# Nanobody changes against a VapC45 PIN-like domain-containing protein

The target, a VapC45 PIN-like domain-containing protein from Flavobacteriaceae, has the sequence: MMKIYIDSNYPRPVLKILEDVHNLQKQKKYEIERWEDNEINENDLKDSIFLVVDFQKKGISIPIIKQSEEGYKTIVCRVMDEKIDRFEFAMTVLRVWPHIIEKSDSKDKLFSFNYGGKKLRGVKIKNE

The starting nanobody, numbered sequentially along its chain, is: QVQLQESGGGLVQPGGSLRLSCAASGSDIRLHAVGWYRQAPGKQREPVAISSNLGDTDYAEPVKGRFTISRDNAQNKVYLQMNSLKPEDTAVYYCWLNGYTPEGDSWGQGTQVTVSS

Folding the sequences together gives this model.
Amino acid sequence: MMKIYIDSNYPRPVLKILEDVHNLQKQKKYEIERWEDNEINENDLKDSIFLVVDFQKKGISIPIIKQSEEGYKTIVCRVMDEKIDRFEFAMTVLRVWPHIIEKSDSKDKLFSFNYGGKKLRGVKIKNE
Amino acid sequence: QVQLQESGGGLVQPGGSLRLSCAASGSDIRLHAVGWYRQAPGKQREPVAISSNLGDTDYAEPVKGRFTISRDNAQNKVYLQMNSLKPEDTAVYYCWLNGYTPEGDSWGQGTQVTVSS
């Protein structure tokens, strides 16, 4: 079963909804967890998807960019709003979820979507 | 570079209280999930309390109802109020700030809490 690691800003009910709804389908199964909950085998991290939240309003945070350059497939929910509704947050992730799964086999390592949005986009990293 | 500095640990009798403080620099805690872990002698480090940016808090079962995590965003600080302390709470307590991988997490140096008669 493939693993999706989700950062601690995602509420546990959202993780559970994603896992349960996804795994009812006739498709590849995922285990969705936060990395603080279990001892992590570092050899498995490169085969995993990292679903993270970025609250930085100007561009994607440099640490997120760097981890994608190190080969960690990273999907970023960008939060531009001052106030977050948990229902809308859950709806956003569920709405984008099929696109996230489509990109699981992509060679690209960094994708983003906006809180309140419905599109997942590849992120081009400008080399200096 | 994120730096985390804990304070407030010490020796306390069973049933007592302590308040741990963590001062963060190098990043705005509003951008991160933050929390507290602890490590008792001979045990693995374990999460105690986590505060997400979305307002959720998550507590380990042994501390529910006794410990409270809070933030002071203006001072860039995180707190852990520990009430009704038990000998089982004896550990080094670490402030933690979420990275985007396990390797990217930030940790304080730890502060010792000892609960003993």
């Amino acid at each position: 079963m493939m693993k999706i690691y989700i950062d601690s800003n995602y509420p546990r009910p959202v993780l559970k909804i994603l896992e349960d709804v996804h795994n009812l389908q006739k498709q590849k199964k995922y285990e969705i967890e936060r990395w603080e909950d279990n001892e992590i085998n570092e050899n498995d991290l490169k085969d995993s998807i990292f679903l993270v939240v970025d609250f930085q309003k100007k561009g994607i945070s440099i640490p997120i960019i760097k981890q994608s350059e190190e080969g960690y497939k990273t999907i970023v929910c960008r939060v531009m709003d001052e106030k977050i509704d948990r229902f809308e947050f859950a709806m956003t992730v569920l709405r984008v979820w099929p696109h996230i799964i489509e990109k699981s086999d992509s060679k690209d390592k960094l994708f983003s979507f906006n809180y309140g949005g419905k599109k997942l986009r590849g992120v081009k990293i400008k080399n200096e | 570079q994120v730096q985390l500095q804990e304070s407030g640990g010490g020796l306390v009798q069973p049933g007592g209280s302590l308040r741990l403080s963590c001062a963060a620099s190098g990043s705005d805690i509003r951008l991160h999930a933050v929390g507290w872990y602890r490590q008792a002698p001979g045990k693995q480090r374990e999460p105690v309390a986590i505060s997400s940016n979305l307002g959720d808090t998550d507590y380990a079962e042994p501390v529910k109802g006794r410990f409270t995590i809070s933030r002071d965003n203006a001072q860039n600080k995180v707190y852990l109020q520990m009430n009704s302390l038990k000998p089982e709470d004896t550990a080094v307590y670490y402030c933690w700030l979420n990275g985007y991988t396990p390797e990217g997490d930030s940790w304080g140096q730890g502060t010792q809490v000892t609960v003993s008669s």

All structures here come from modelling, and their effects on binding are computed rather than measured.

## Step 1: Asn53→Ile, Asp56→Met, Gly99→Ser

In the starting nanobody, the first reference, Asn53 of CDR2 lies against target Phe55 and makes a backbone hydrogen bond to Asn9. Asp56 contacts target Pro11 and forms a salt bridge with Arg86, while Gly99 of CDR3 grazes Trp35.

The variant is predicted to bind far more weakly and is set aside. It cannot be placed reliably on the target. Losing the salt bridge may contribute, since methionine is uncharged.

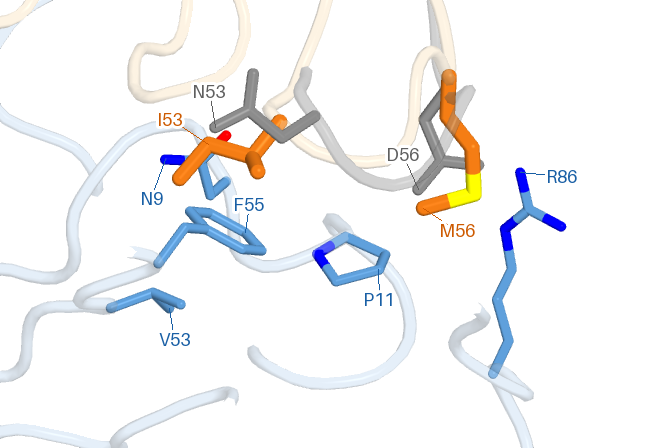
Asp56→Met and Asn53→Ile overlaid on the earlier pose, with old side chains gray, new ones orange and target residues, including Asn9, Phe55 and Arg86, blue. Throughout, dashed lines are the polar contacts of just the one model drawn; the discussion ignores those that don't recur across predictions.

## Step 2: Leu31→Phe, Leu54→Ile, Gly99→Asn

Leu31 of CDR1 rests on target Phe55. Leu54 of CDR2 meets target Ile84 and Phe89, with a backbone hydrogen bond to Arg86, and Gly99 skims Trp35.

These changes are expected to reduce affinity sharply, so the reference stands. No dependable pose emerges. Isoleucine branches closer to the backbone than leucine and might fit poorly, but any of the three could be responsible.

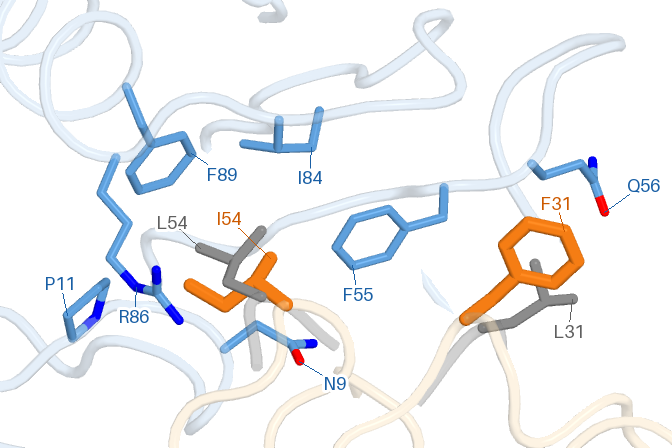
Leu54→Ile and Leu31→Phe overlaid on the earlier pose, near target Phe55, Ile84, Arg86 and Phe89.

## Step 3: Asn53→Ala

Asn53, which contacts target Asn9 and Phe55, is now shortened to a methyl side chain.

This is predicted to improve binding, and the variant becomes the reference. Ala53 keeps both the backbone bond and the Phe55 contact. The amide thus seems dispensable, and a small nonpolar group may sit more easily beside the ring.

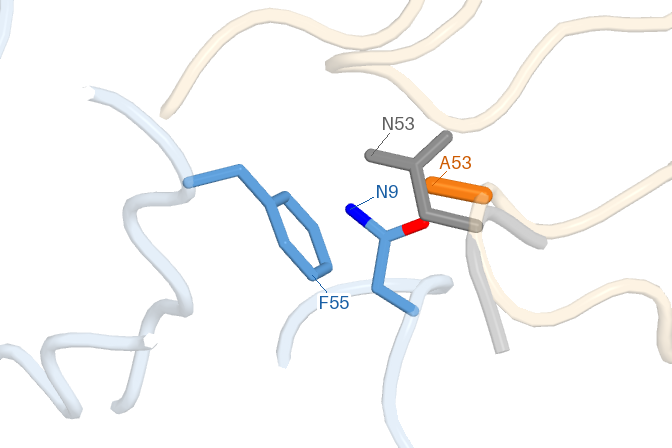
Asn53→Ala beside target Asn9 and Phe55.

## Step 4: Tyr100→Arg

Tyr100 of CDR3 lies on target Val52, Pro63 and Ile64, and makes a backbone hydrogen bond to Gln67.

Arginine is expected to hurt binding severely and is not kept. The modelled complex has no trustworthy arrangement. A flexible, charged side chain is probably a poor substitute for a ring on this hydrophobic patch.

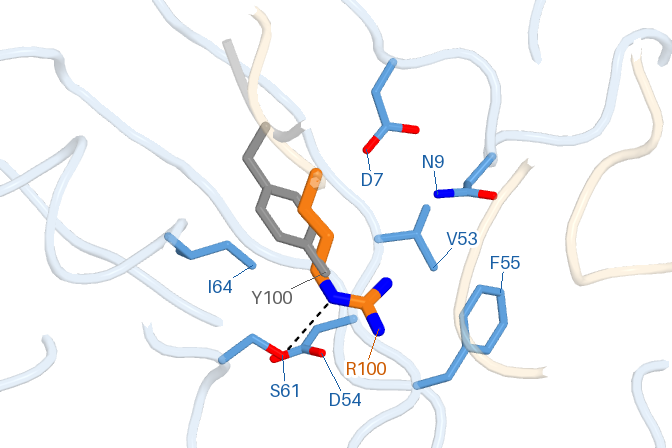
Tyr100→Arg with target Asp7, Asp54, Phe55 and Ile64.

## Step 5: Ile50→Asp, Asp58→Gly, Pro102→Arg

In CDR2, Ile50 contacts target Glu36 and Asp58 forms a salt bridge with Arg12. Pro102 of CDR3 nestles among target Trp35, Ile40 and Phe50.

The combination is predicted to impair binding and is dropped. Its pose is uncertain, but plausible costs include an acid beside Glu36, a lost salt bridge and a charge in proline's nonpolar site.

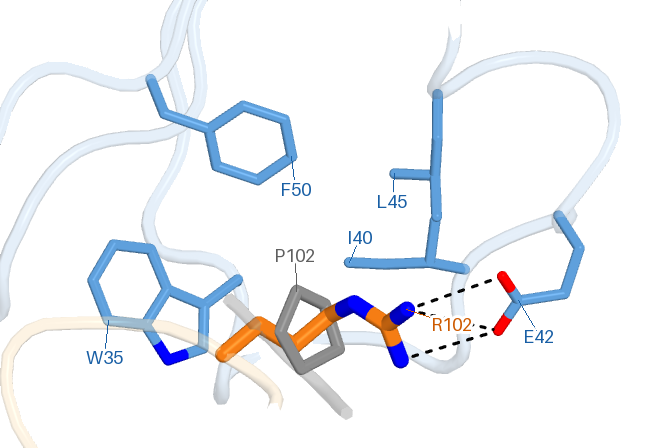
Pro102→Arg near target Trp35, Ile40 and Phe50.

## Step 6: Asn98→Gln

Asn98 of CDR3 only brushes target Asp7, Ser8, Asn9 and Trp35.

With glutamine, the nanobody is predicted to bind far more tightly, and it becomes the reference. Gln98 hydrogen-bonds to Asp7 and to both the side chain and backbone of Ser8, and rests against Trp35. The extra methylene apparently brings the amide within reach of these partners. Framework Tyr37 also gains a hydrogen bond to the backbone of target Glu36, while the binder's Ala33 and Leu54 lose some contact.

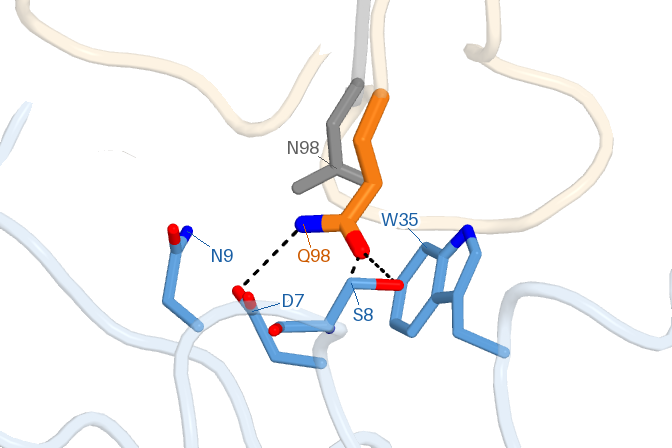
Asn98→Gln among target Asp7, Ser8, Asn9 and Trp35.

## Step 7: Leu31→Gln, Asp58→Val, Glu103→Ile

In the current reference, Leu31 grazes target Phe55, Asp58 sits near the like-charged Glu36, and Glu103 of CDR3 contacts Leu45.

Together the changes are expected to enhance affinity, and all are carried forward. Gln31 and Val58 make only light contact, with Phe55 and Arg12 respectively. Ile103 lies against Leu45, and the binder's Pro102 gains contact with target Tyr5. Removing two acids near an acidic surface may explain the gain, though no change is isolated.

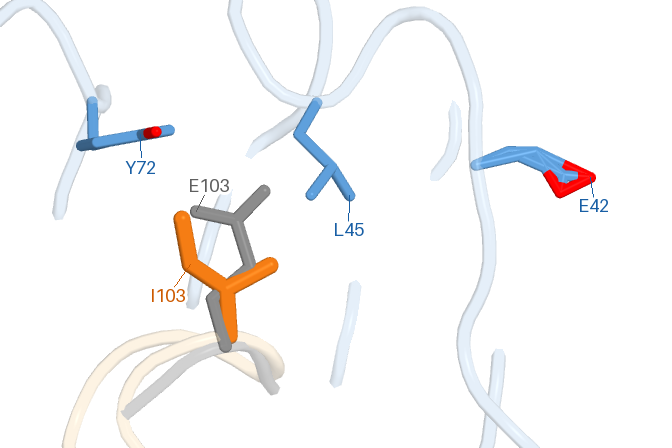
Glu103→Ile with target Glu42, Leu45 and Tyr72.

## Step 8: Asp28→Ile, Gly99→Ala, Gly104→Ser

Asp28 of CDR1 and Gly104 of CDR3 have no lasting contact with the target, and Gly99 skims its Trp35.

This variant is predicted to bind more tightly and takes over as the reference. The new residues engage the target no more than the old, although the binder's Tyr37 now meets target Asn38. The contacts explain little here; replacing two glycines may steady CDR3.

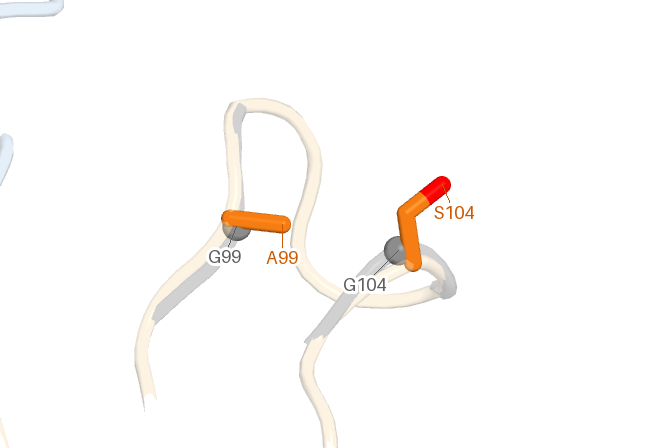
Gly99→Ala and Gly104→Ser, with no target residue close enough to be drawn.

## Step 9: Ala33→Tyr, Leu54→Ile, Tyr100→Phe

Ala33 of CDR1 lightly touches target Ser8 and Asn9. Leu54 sits among target Phe55, Ile84, Arg86 and Phe89, and Tyr100 covers Val52, Pro63 and Ile64.

The set is predicted to impair binding greatly and is discarded. No reliable pose is found. Tyrosine may be too bulky at position 33, and Leu54→Ile again falls under suspicion without being tested alone.

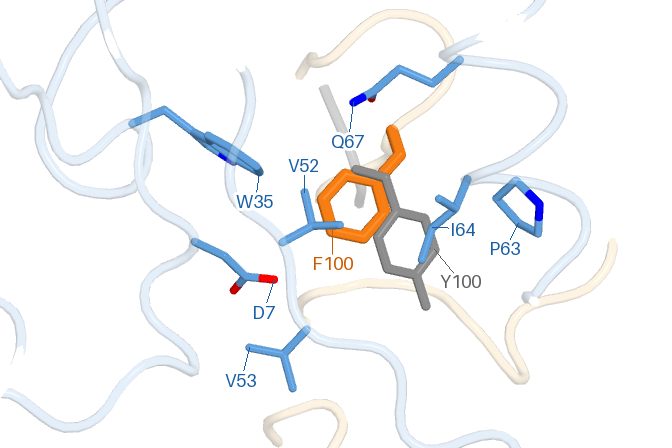
Tyr100→Phe with target Val52, Pro63, Ile64 and Gln67.

## Step 10: Gln98→Ile, Ala99→Gly, Tyr100→Phe

These neighbours in CDR3 provide hydrogen bonds to target Asp7 and Ser8 (Gln98), a faint contact with Trp35 (Ala99) and cover for the patch around Pro63 (Tyr100).

Replacing them is expected to reduce affinity greatly, leaving the reference unchanged. The pose shifts, Phe100 keeps only Pro63, and the binder's Tyr37 leaves target Glu36. Ile98 has no amide to make the hydrogen bonds, which is a likely part of the loss.

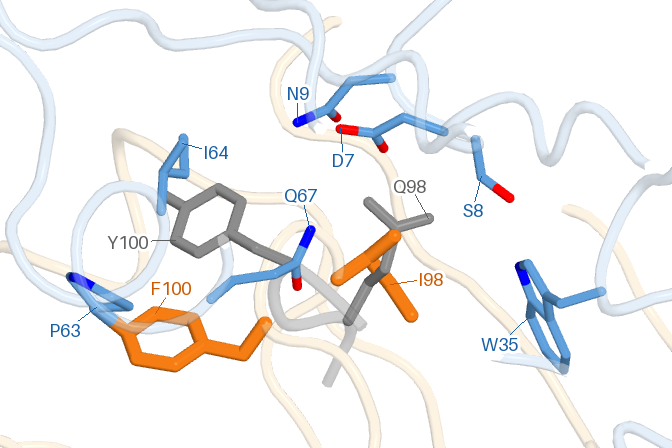
Tyr100→Phe and Gln98→Ile near target Asp7, Ser8, Trp35 and Pro63.

## Step 11: Ser52→Tyr, Leu54→Gly, Asp56→Glu

Within CDR2, Ser52 contacts target Asn9, Leu54 occupies the site lined by Phe55, Ile84 and Phe89, and Asp56 pairs with Arg86.

The resulting design is predicted to bind much more weakly and is not retained. Glu56 preserves the salt bridge and Tyr52 meets Ser8, but Gly54 makes only glancing contacts, and the binder's Tyr37 loses target Glu36 and Asn38. Emptying leucine's hydrophobic site is probably a major cost.

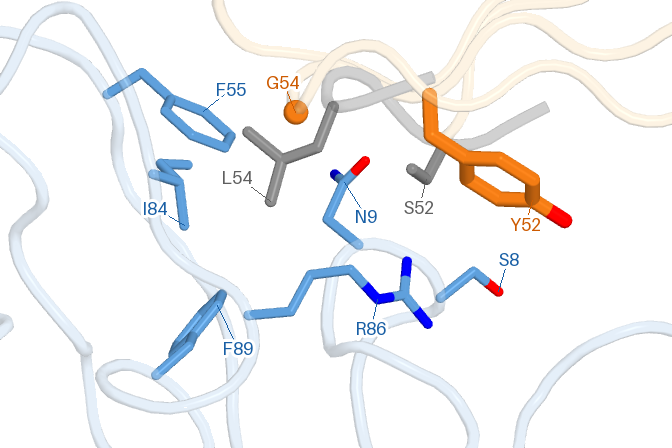
Leu54→Gly and Ser52→Tyr with target Ser8, Asn9, Phe55, Ile84 and Phe89.

## Step 12: Gln31→Glu, Ile50→Val, Val58→Met

Gln31 now rests on target Phe55, Ile50 contacts Glu36, and Val58 just reaches Arg12.

These changes are expected to hurt binding, so the reference holds. Each new residue keeps its partner, with Met58 meeting Arg12 more fully. However, the binder's Tyr37, Ser52 and Pro102 lose target Asn38, Asn9 and Tyr5 respectively. The local contacts leave the cause unclear.

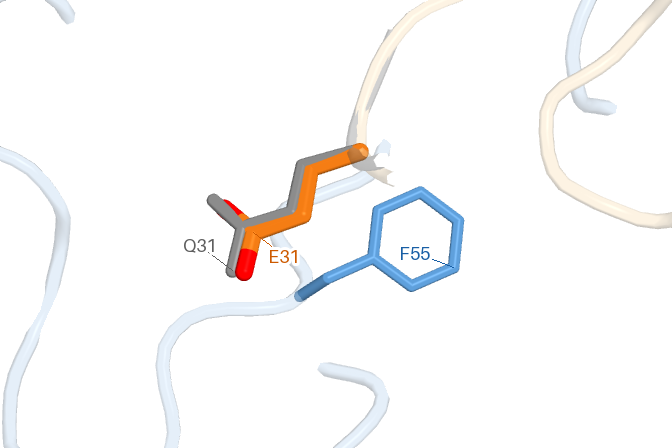
Gln31→Glu beside target Phe55.

## Step 13: Ile103→Gly

Ile103 lies against target Glu42 and Leu45.

Removing its side chain is predicted to impair binding severely, and isoleucine stays. Gly103 has no stable contact, and despite some gains elsewhere, the binder's Thr101 and Pro102 lose target Phe50 and Tyr5. Isoleucine probably both covers Leu45 and supports the neighbouring loop.

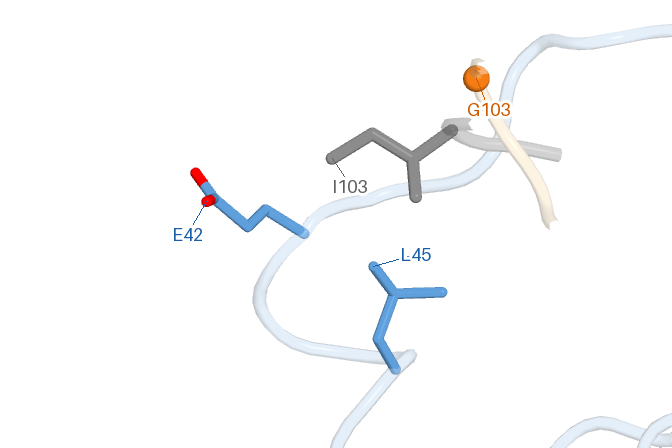
Ile103→Gly with target Glu42 and Leu45.

## Step 14: Trp96→Tyr, Tyr100→Val, Thr101→Arg

In CDR3, Trp96 brushes target Ser8 and Trp35, Tyr100 spans Val52, Pro63 and Ile64, and Thr101 contacts Phe50, Gln67 and Tyr72.

The variant is predicted to bind more weakly and is set aside. Tyr96 still grazes Trp35, but Val100 misses Val52, and Arg101 gives up Phe50 and Tyr72 while forming a salt bridge with target Glu70. The binder's Gln98 also loses its bond to target Asp7. The new ion pair apparently cannot repay these losses.

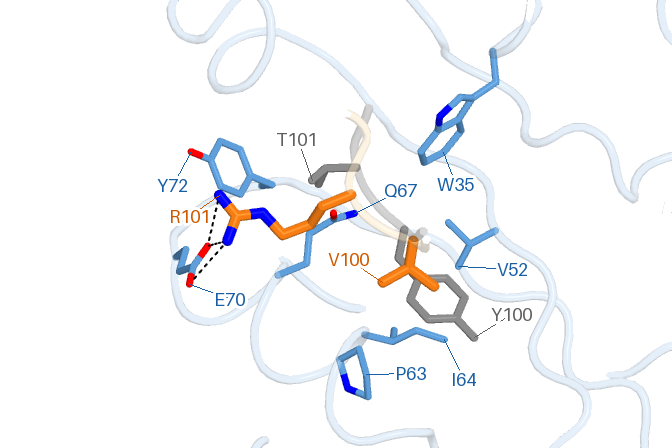
Tyr100→Val and Thr101→Arg near target Val52, Pro63, Gln67, Glu70 and Tyr72.

## Step 15: Tyr100→Phe, Thr101→Ser, Ile103→Asp

Tyr100 covers the target's Val52 patch, Thr101 meets its Phe50, Gln67 and Tyr72, and Ile103 touches its Glu42 and Leu45.

This combination is expected to reduce affinity and is not adopted. Phe100 retains tyrosine's contacts, which points toward the other changes. Ser101 hydrogen-bonds to Gln67 but loses Phe50 and Tyr72. Asp103 keeps Leu45 and bonds to Tyr72, yet returns an acid to the vicinity of Glu42. Nonpolar contact seems worth more here than added hydrogen bonds.

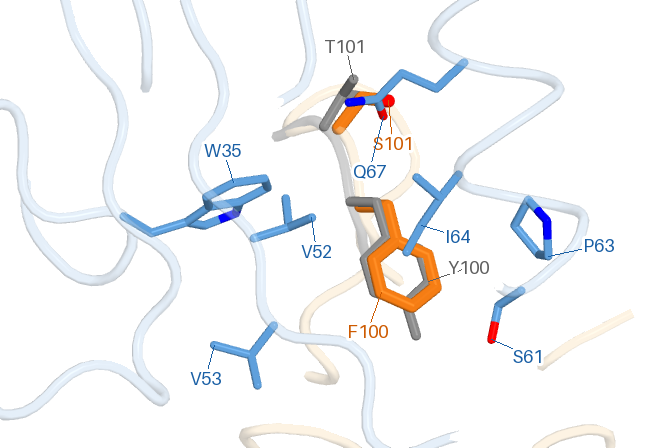
Tyr100→Phe and Thr101→Ser with target Val52, Pro63, Ile64 and Gln67.

## The final design

The best design is the reference from step 8, which is predicted to bind far more tightly than the start and has a confidently modelled interface. It carries Asp28→Ile, Leu31→Gln, Asn53→Ala, Asp58→Val, Asn98→Gln, Gly99→Ala, Glu103→Ile and Gly104→Ser.

Its sequence is: QVQLQESGGGLVQPGGSLRLSCAASGSIIRQHAVGWYRQAPGKQREPVAISSALGDTVYAEPVKGRFTISRDNAQNKVYLQMNSLKPEDTAVYYCWLQAYTPISDSWGQGTQVTVSS

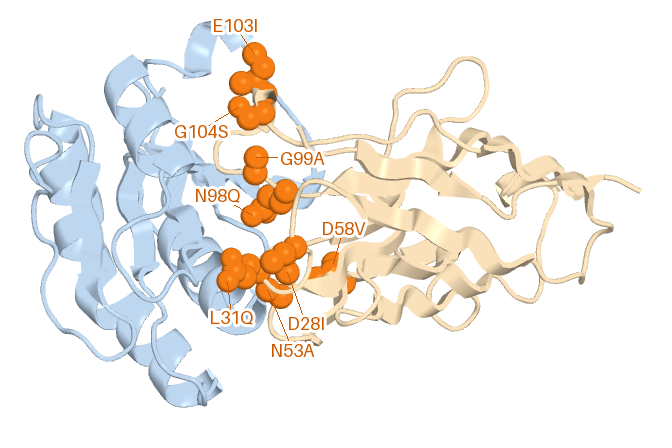
The final complex, with the target pale blue, the binder pale orange and side chains that differ from the start as orange spheres.

## What the target wants from a binder

The predictions favor a CDR3 that combines a well-placed amide with nonpolar contacts. Single changes support Gln98 for hydrogen bonding to target Asp7 and Ser8, Tyr100 for covering Val52, Pro63 and Ile64, and Ile103 for meeting Leu45. Grouped changes suggest keeping the compact Thr101 and Pro102 against target Phe50 and its neighbours.

In CDR2, the predictions favor a small Ala53 beside target Phe55. Less directly, they support Leu54 against target Ile84 and Phe89, and an acid at position 56 facing Arg86. Framework Tyr37 adds contact with target Glu36 and Asn38.

The clearest things to avoid are arginine at position 100 and glycine at 103. More tentatively, the predictions disfavor replacing Leu54, losing the amide at 98, placing acids near target Glu36 or Glu42, and trading nonpolar contact for new polar bonds.